Student: The target is a putative ADP-ribose pyrophosphatase: MEPPGTERFEHHVVKLHHVAITAVLDDHDRVLMLWRYRFVPQQFGWELPGGIVDEGEDPAEAALREVVEETGWRPKSLEHVVTYQPMVGMVDSPHEIFVGYGAEQVGSPTDLEEAGHIEWIPLADIHGLMARGELMGSGTLVALLHILASRRKQGVTASR

The starting minibinder is: SNTSVEFYATDPLLNILLAGLMAISDEDEKDKFVAKIVKAAEEEAKFVPKKDLQKVTVEKRTYN

Backbone model:
Amino acid sequence: MEPPGTERFEHHVVKLHHVAITAVLDDHDRVLMLWRYRFVPQQFGWELPGGIVDEGEDPAEAALREVVEETGWRPKSLEHVVTYQPMVGMVDSPHEIFVGYGAEQVGSPTDLEEAGHIEWIPLADIHGLMARGELMGSGTLVALLHILASRRKQGVTASR
Amino acid sequence: SNTSVEFYATDPLLNILLAGLMAISDEDEKDKFVAKIVKAAEEEAKFVPKKDLQKVTVEKRTYN
């Protein structure tokens, strides 16, 4: 008879690359976003720049590379703020969220079709975008909600 | 014991893999399904630019 607590089971897990996603902030409380069409939902939405972390690449280096490639802006500094799993019960693909500061425009996006329309979006507009369903990506939502929550805590501390 | 298979897949094929693994409840049937996906991925990769392919690993992990 097997001892209690030795039940074993197998589960299929899909392992994908790490993903880096970056919220680039300016000095006017705006975040750098891409206006992109997504075929599956058949709608446009605002997204943060991001992409696959290549094998052997540091996630912060991937974050910087993807921002420059997709937007033509280069942050002077990056801060890792959270890692999450979009589909934690079946997919092992850590999504690493960065916040970038001090960005300078250093060129144009290298993929014009993906770049689409690039804008600095006021943080004050984010809840409105969410209400209209224009923030579809989980990484975009996680990063922006983190930033908004952090600033509200900072504002509360400042008023005391 | 853990087993794994690595292959390169397009986004549509990866979505089919995920949908199938969510729909199939029997682990042995999942093994057969994954084998079909791997075969389809290998055939598709012959005709798809490398930039449109992502490395995918399916691991059969054992838990207690």
């Amino acid at each position: 008879m097997e001892p209690p607590g030795t039940e074993r089971f197998e589960h299929h897990v899909v392992k994908l690359h790490h993903v880096a996603i970056t919220a680039v902030l300016d000095d006017h409380d705006r975040v750098l976003m891409l206006w992109r069409y997504r075929f599956v939902p058949q709608q446009f939405g605002w997204e943060l720049p991001g992409g696959i972390v290549d094998e052997g690449e540091d996630p912060a280096e991937a974050a910087l590379r993807e921002v420059v490639e997709e937007t033509g802006w280069r942050p002077k500094s990056l801060e890792h703020v959270v890692t999450y799993q979009p589909m934690v019960g079946m997919v092992d693909s850590p999504h690493e969220i960065f916040v970038g500061y001090g960005a300078e425009q250093v060129g144009s996006p290298t993929d014009l079709e993906e770049a689409g329309h690039i804008e600095w979006i006021p943080l004050a507009d984010i809840h409105g975008l969410m209400a209209r369903g224009e923030l579809m990506g989980s990484g975009t939502l996680v990063a922006l909600l983190h930033i908004l929550a952090s600033r509200r805590k900072q504002g509360v501390t400042a008023s005391r | 014991s853990n087993t794994s298979v690595e292959f390169y897949a397009t986004d549509p094929l990866l979505n089919i893999l995920l949908a199938g693994l969510m729909a199939i409840s029997d682990e042995d049937e999942k093994d057969k399904f994954v084998a079909k996906i791997v075969k389809a991925a290998e055939e598709e990769a012959k005709f798809v630019p490398k930039k449109d392919l992502q490395k995918v690993t399916v691991e059969k992990r054992t838990y207690n």

Tutor: All structures and outcomes here come from comparing computed predictions, not from measurements.

Student: The first design makes the binder swaps Leu18Ile, Glu27Asn and Thr57Ile. Leu18 rests on target Val14 and Met90, Glu27 hydrogen-bonds to target His12, and Thr57 pairs backbones with target Lys15.

Tutor: Predicted affinity increases, and this becomes the template. On the first helix, Ile18 shifts to target Met87 and Val91. Asn27 touches His12 without the hydrogen bond, while Ile57 adds packing against Lys15. Better nonpolar fit may explain it, though no single swap can be credited.

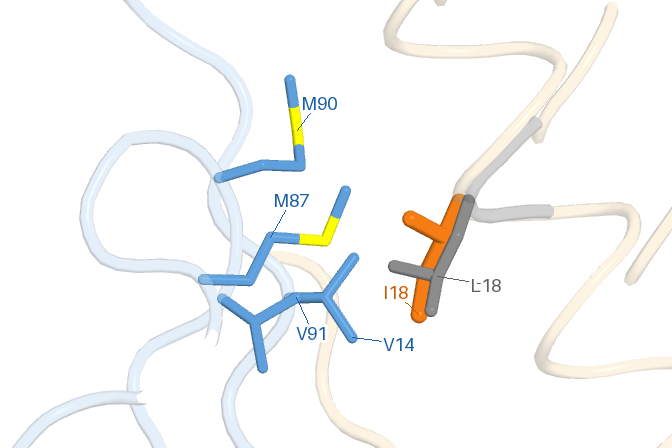
Leu18Ile near target Val14, Met87, Met90 and Val91, with the old side chain gray, the new orange and the target blue. Only one of the repeated predictions is pictured each time, with dashes for its possible hydrogen bonds; the text follows the consensus of the predictions, so the two can differ.

Student: What about Ile18Ala, Asp31Asn and Lys55His? Ile18 has those nonpolar contacts, Asp31 hydrogen-bonds to target His12, and Lys55 forms a salt bridge with target Glu55.

Tutor: Computed binding goes down sharply, with no reliable placement of the binder. Alanine may be too small to cover the nonpolar patch, and two charges disappear as well.

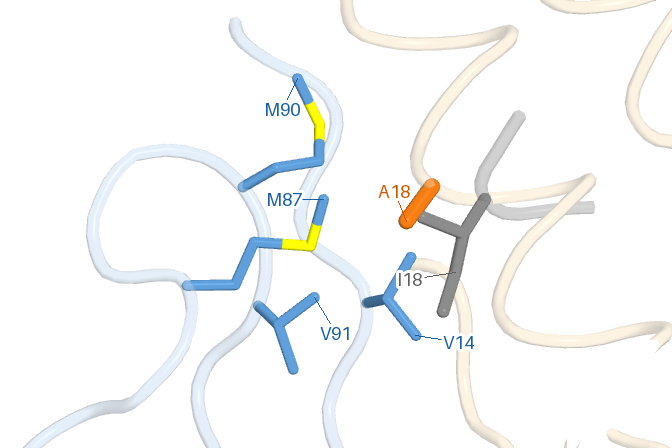
Ile18Ala with target Val14, Met87, Met90 and Val91.

Student: Next come Met22Lys, Lys55Gln, Lys60Arg and Arg61Asn. On the target, Met22 touches Met87 and Met90, Lys55 pairs with Glu55, Lys60 touches His12, and Arg61 contacts His11, Val13 and Asp92.

Tutor: A predicted gain makes this the template. Lys22 keeps both methionine contacts, and Arg60 forms a salt bridge with target Glu10, as does binder Glu59 with target Lys15. These pairs may outweigh the lost bridges to Glu55 and Asp92. Asn61 retains only the backbone bond to His11.

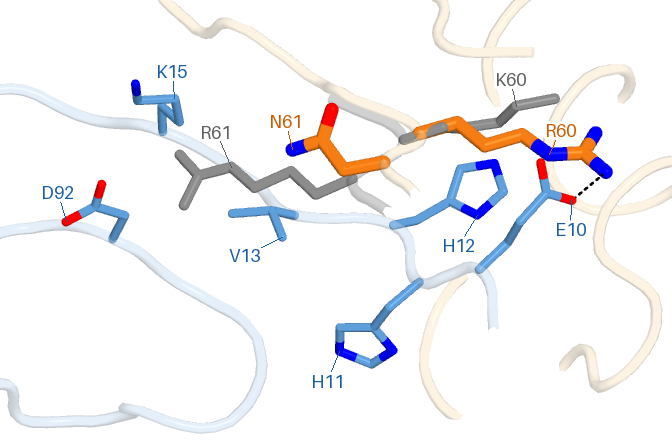
Arg61Asn and Lys60Arg along target Glu10 to Val13, Lys15 and Asp92.

Student: And Ile18Met, Lys30Arg, Val56Ile and Tyr63Ala? Ile18 sits on the nonpolar patch, Lys30 on target His12, Val56 on target Leu16, and Tyr63 on target Phe9 and His11.

Tutor: That comes out far behind in the prediction. No trustworthy complex emerges, but removing the ring at the end of the binder's strand is one plausible cause.

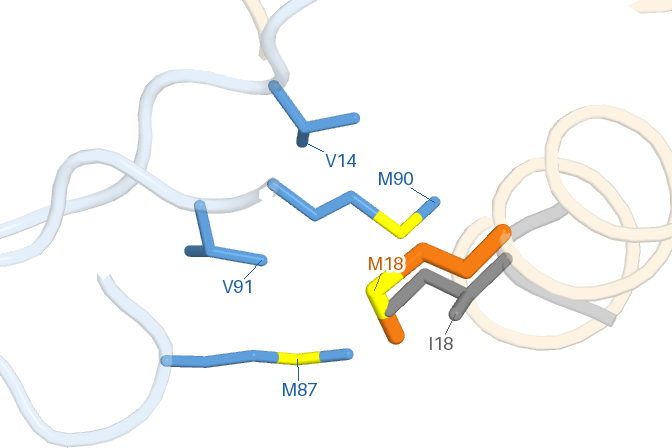
Ile18Met beside target Val14, Met87, Met90 and Val91.

Student: How do Leu14Ile, Ile18Phe and Gln54Glu fare? Leu14 touches target Leu16, Ile18 meets target Met87 and Val91, and Gln54 grazes target Leu16 and Ile52.

Tutor: Predicted affinity decreases. Phe18 reaches more of the target and Glu54 settles against Ile52, but Ile14 loses Leu16 and binder Leu21 loses target Met90. The ring may gain contacts at its neighbors' expense.

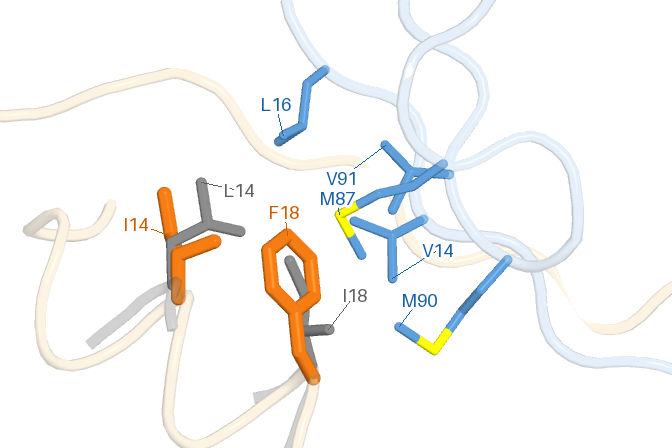
Ile18Phe and Leu14Ile with target Val14, Leu16, Met87, Met90 and Val91.

Student: What of Thr10Ser, Ile16Arg and Ala40Glu? None of these binder residues has a lasting target contact.

Tutor: The predicted effect is positive, and all three join the template. The new residues also make no lasting contact, so the interface does not explain the result.

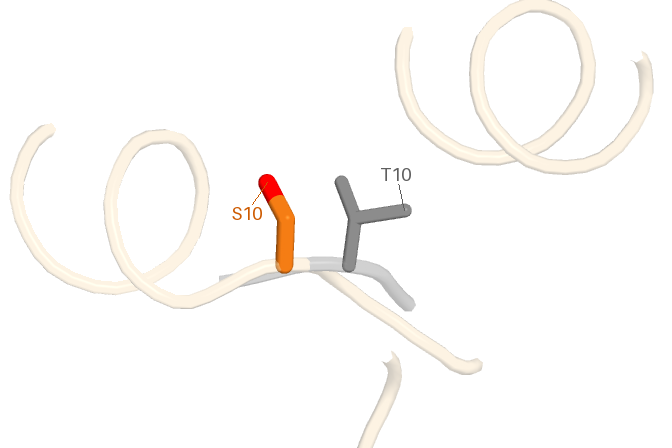
Thr10Ser, with no target residue near enough to draw.

Student: Take Lys22Phe, Lys30Ser, Thr62Gln and Tyr63Leu. On the target, Lys22 touches Met87 and Met90, Lys30 touches His12, Thr62 touches Arg8, and Tyr63 covers Phe9 and His11.

Tutor: The predicted loss is large. Phe22 keeps only Met90, Ser30 hardly reaches His12, Gln62 moves to target Glu10, and Leu63 loses His11. Thinner packing at several sites probably adds up.

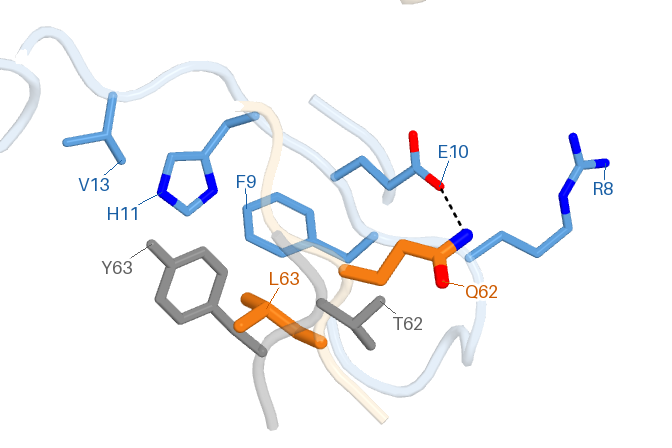
Tyr63Leu and Thr62Gln along target Arg8 to His11 and Val13.

Student: What happens with Lys22Gln, Glu59Pro and Asn64Val? Lys22 lies on the target methionines, Glu59 bonds to target Val13's backbone and pairs with Lys15, and Asn64 brushes target Glu7 to Phe9.

Tutor: Computed binding goes down steeply, and the binder's position is uncertain. Proline has neither a backbone NH nor a charge, so it could disrupt both strand pairing and the salt bridge.

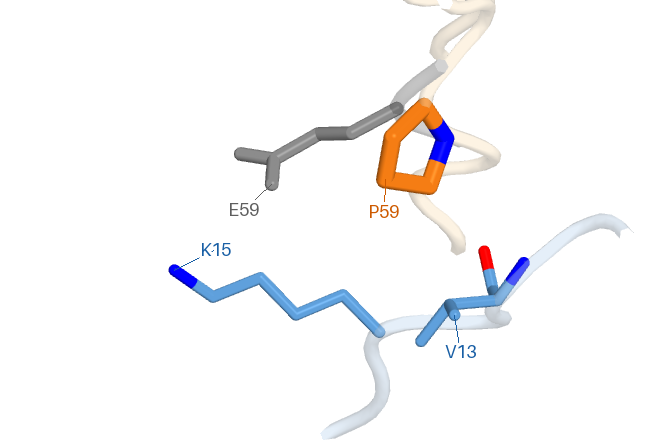
Glu59Pro opposite target Val13 and Lys15.

Student: And Ile18Gln, Glu59Arg and Tyr63Phe? Ile18 now touches target Met87, Met90 and Val91, Glu59 pairs with target Lys15, and Tyr63 covers target Phe9 and His11.

Tutor: Predicted affinity decreases greatly, with no dependable structure to inspect. Arg59 might repel Lys15, and Gln18 would put a polar group on a greasy surface.

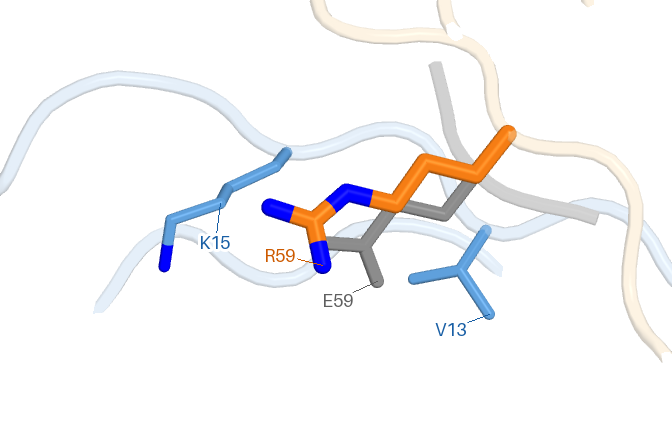
Glu59Arg opposite target Val13 and Lys15.

Student: Consider Gln55Lys, Arg60His and Asn61Arg. Gln55 skims target Lys15 to His17, Arg60 bridges to target Glu10 and touches His12, and Asn61 pairs backbones with target His11.

Tutor: This design comes out behind in the prediction. Lys55 regains target Glu55, but His60 trades the Glu10 salt bridge for a hydrogen bond. Arg61 lies near target Lys15, where repulsion may contribute.

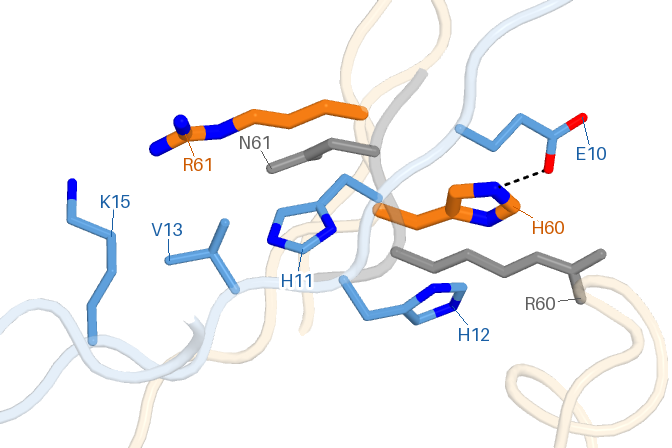
Asn61Arg and Arg60His along target Glu10 to Val13 and Lys15.

Student: What about Val58Phe, Asn61Ser and Tyr63Lys? Val58 lightly contacts target His12 to Val14, Asn61 bonds to target His11, and Tyr63 lies over that histidine and Phe9.

Tutor: The predicted effect is strongly negative. The backbone bonds survive and Phe58 meets His12, but binder Leu21 loses that contact and Lys63 no longer rests on Phe9. Strand pairing alone seems insufficient.

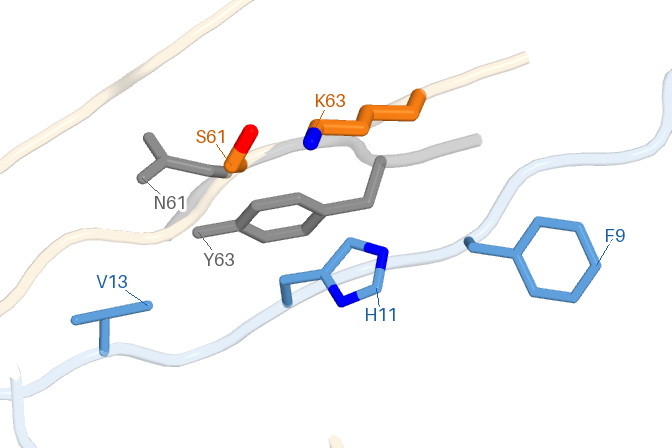
Tyr63Lys and Asn61Ser with target Phe9, His11 and Val13.

Student: Next are Leu17Asp, Lys22Trp and Asn64Arg. Leu17 touches target Val14, Lys22 spans target Met87 and Met90, and Asn64 grazes target Glu7 to Phe9.

Tutor: There is a large predicted loss. Asp17 leaves Val14, Trp22 loses Met87, and Arg64 sits against the like-charged target Arg8. Lost packing and repulsion probably outweigh a new contact between binder Pro12 and target Phe39.

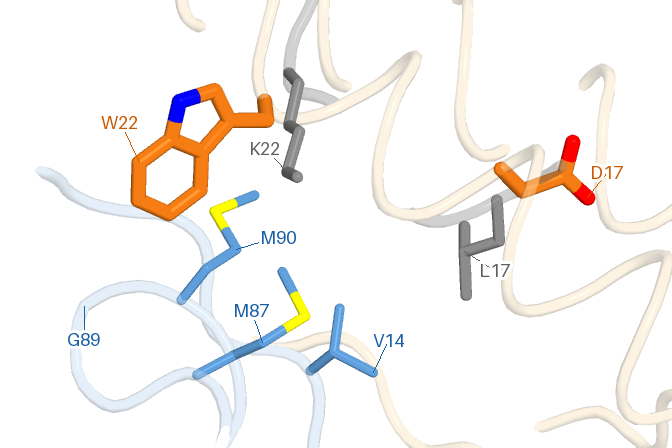
Lys22Trp and Leu17Asp near target Val14, Met87, Gly89 and Met90.

Student: How about Leu14Glu, Ile57Val and Tyr63Phe? Their current target partners are Leu16, the Lys15 backbone, and Phe9 with His11, respectively.

Tutor: Computed binding goes down. Those contacts persist, and Phe63 adds target Val13, so the cause is unclear. A charge against nonpolar Leu16 or the missing tyrosine hydroxyl could matter.

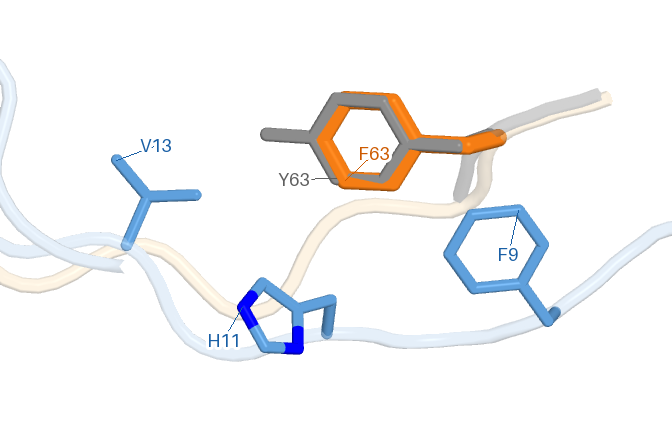
Tyr63Phe with target Phe9, His11 and Val13.

Student: And Ile18Leu, Phe47Ile, Gln55Lys and Arg60His? Ile18 covers the nonpolar patch, Phe47 has no steady partner, Gln55 skims the target, and Arg60 pairs with target Glu10.

Tutor: Predicted affinity is about level, so the template stays. Leu18 returns to target Val14 and Met90, and binder Lys22 loses target Met87. His60 and binder Asn27 hydrogen-bond to Glu10. Lys55 and His60 seem tolerable here, which casts suspicion on Arg61 in their earlier combination.

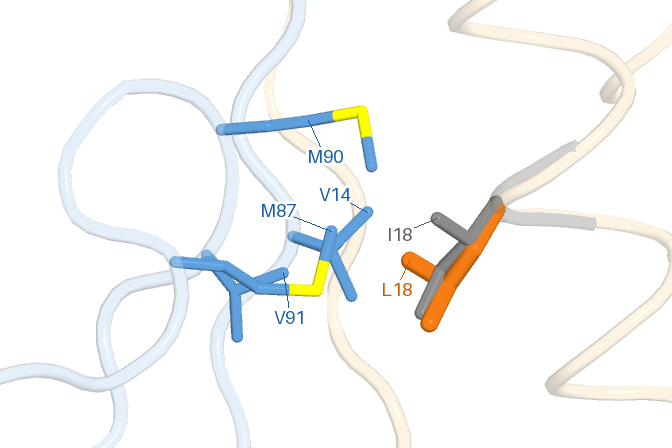
Ile18Leu beside target Val14, Met87, Met90 and Val91.

Student: What do Lys30His, Glu59Gln and Tyr63Leu do? Lys30 touches target His12, Glu59 pairs with target Lys15, and Tyr63 covers target Phe9 and His11.

Tutor: The design falls far behind in the prediction. His30 gains a hydrogen bond to His12, while binder Asn27 loses contact there. Leu63 keeps both partners, but Gln59 loses Lys15. The missing salt bridge and aromatic ring are both plausible causes.

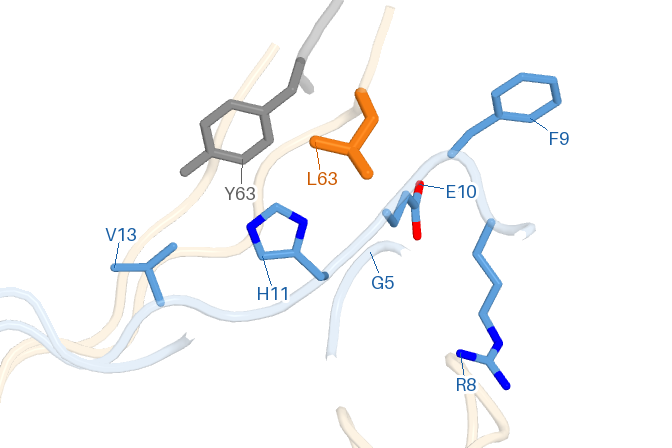
Tyr63Leu near target Arg8 to His11 and Val13.

Student: Consider Ser1Ala, Lys30Val, Val58Met and Glu59Lys. On the target, Ser1 grazes Glu10, Lys30 touches His12, Val58 brushes His12 to Val14, and Glu59 holds Val13 and Lys15.

Tutor: Predicted affinity decreases sharply, and no convincing arrangement appears. Like arginine before it, Lys59 would face a positive Lys15, so repulsion may be involved.

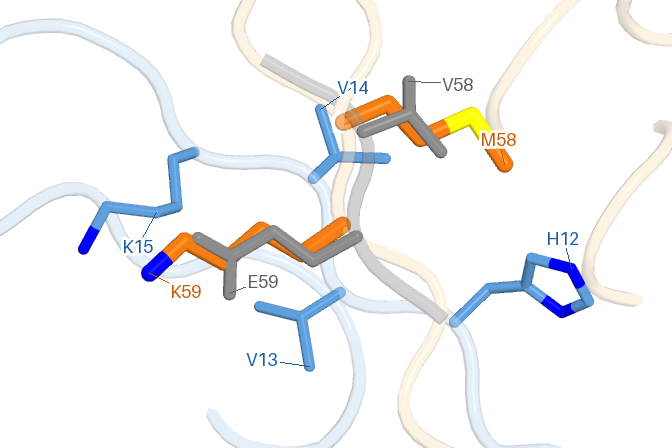
Glu59Lys and Val58Met along target His12 to Lys15.

Student: What of Ile57Leu, Arg60Leu and Asn61Gln? Ile57 and Asn61 pair backbones with target Lys15 and His11, and Arg60 contacts target Glu10 and His12.

Tutor: The predicted effect is strongly negative, leaving the binding geometry unresolved. Unlike lysine, arginine or histidine, Leu60 offers Glu10 no polar partner, which may be part of the reason.

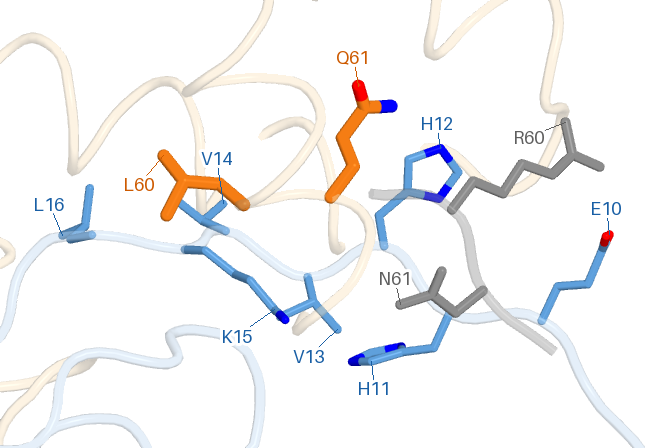
Arg60Leu and Asn61Gln, laid onto the template's pose, along target Glu10 to Leu16.

Student: And Ser1Arg, Ile18Trp and Arg60His? Ser1 brushes target Glu10, Arg60 pairs with it, and Ile18 covers target Met87, Met90 and Val91.

Tutor: Computed binding goes far down. Arg1 has no lasting contact, Trp18 keeps only Val91, and binder Lys22 loses Met87. His60 hydrogen-bonds to Glu10 as it did in the level design, so tryptophan's bulk is the likelier cause.

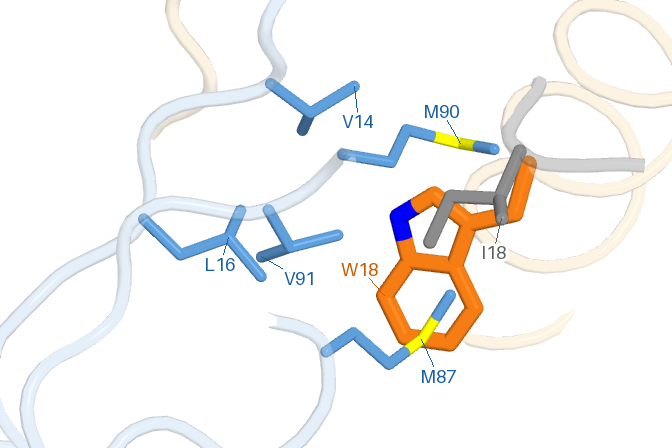
Ile18Trp with target Val14, Leu16, Met87, Met90 and Val91.

Student: Which design is best overall?

Tutor: The template carrying Thr10Ser, Ile16Arg, Leu18Ile, Met22Lys, Glu27Asn, Ala40Glu, Lys55Gln, Thr57Ile, Lys60Arg and Arg61Asn. It is far ahead of the start in predicted affinity, with a confidently modelled interface: SNTSVEFYASDPLLNRLIAGLKAISDNDEKDKFVAKIVKEAEEEAKFVPKKDLQQVIVERNTYN

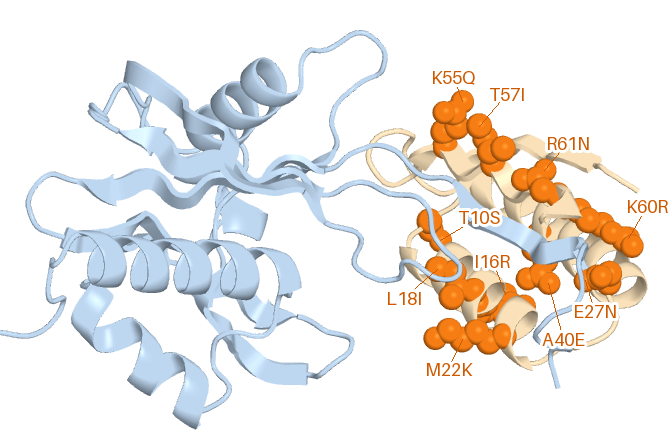
The final complex, with the target pale blue, the binder pale orange and side chains changed from the start as orange spheres.

Student: So what does this target want from a binder?

Tutor: The predictions favor a binder strand whose positions 57, 59, 61 and 63 pair backbones with target Lys15, Val13, His11 and Phe9. Along it, they favor glutamate at 59 for Lys15, arginine or perhaps histidine at 60 for target Glu10, neutral asparagine at 61, and tyrosine at 63 over Phe9 and His11.

On the first helix, they favor leucines at 14, 17 and 21, isoleucine or leucine at 18, and a long, flexible chain such as lysine at 22. Together these cover target Val14, Leu16, Met87, Met90 and Val91. From the second helix, binder Asn27, Lys30 and Asp31 surround target His12.

They disfavor proline or positive charge at 59, leucine at 60, losing the ring at 63, acids at 14 or 17, bulky rings at 18 or 22, and tiny or polar residues at 18. Because every design combines swaps, each preference remains an inference.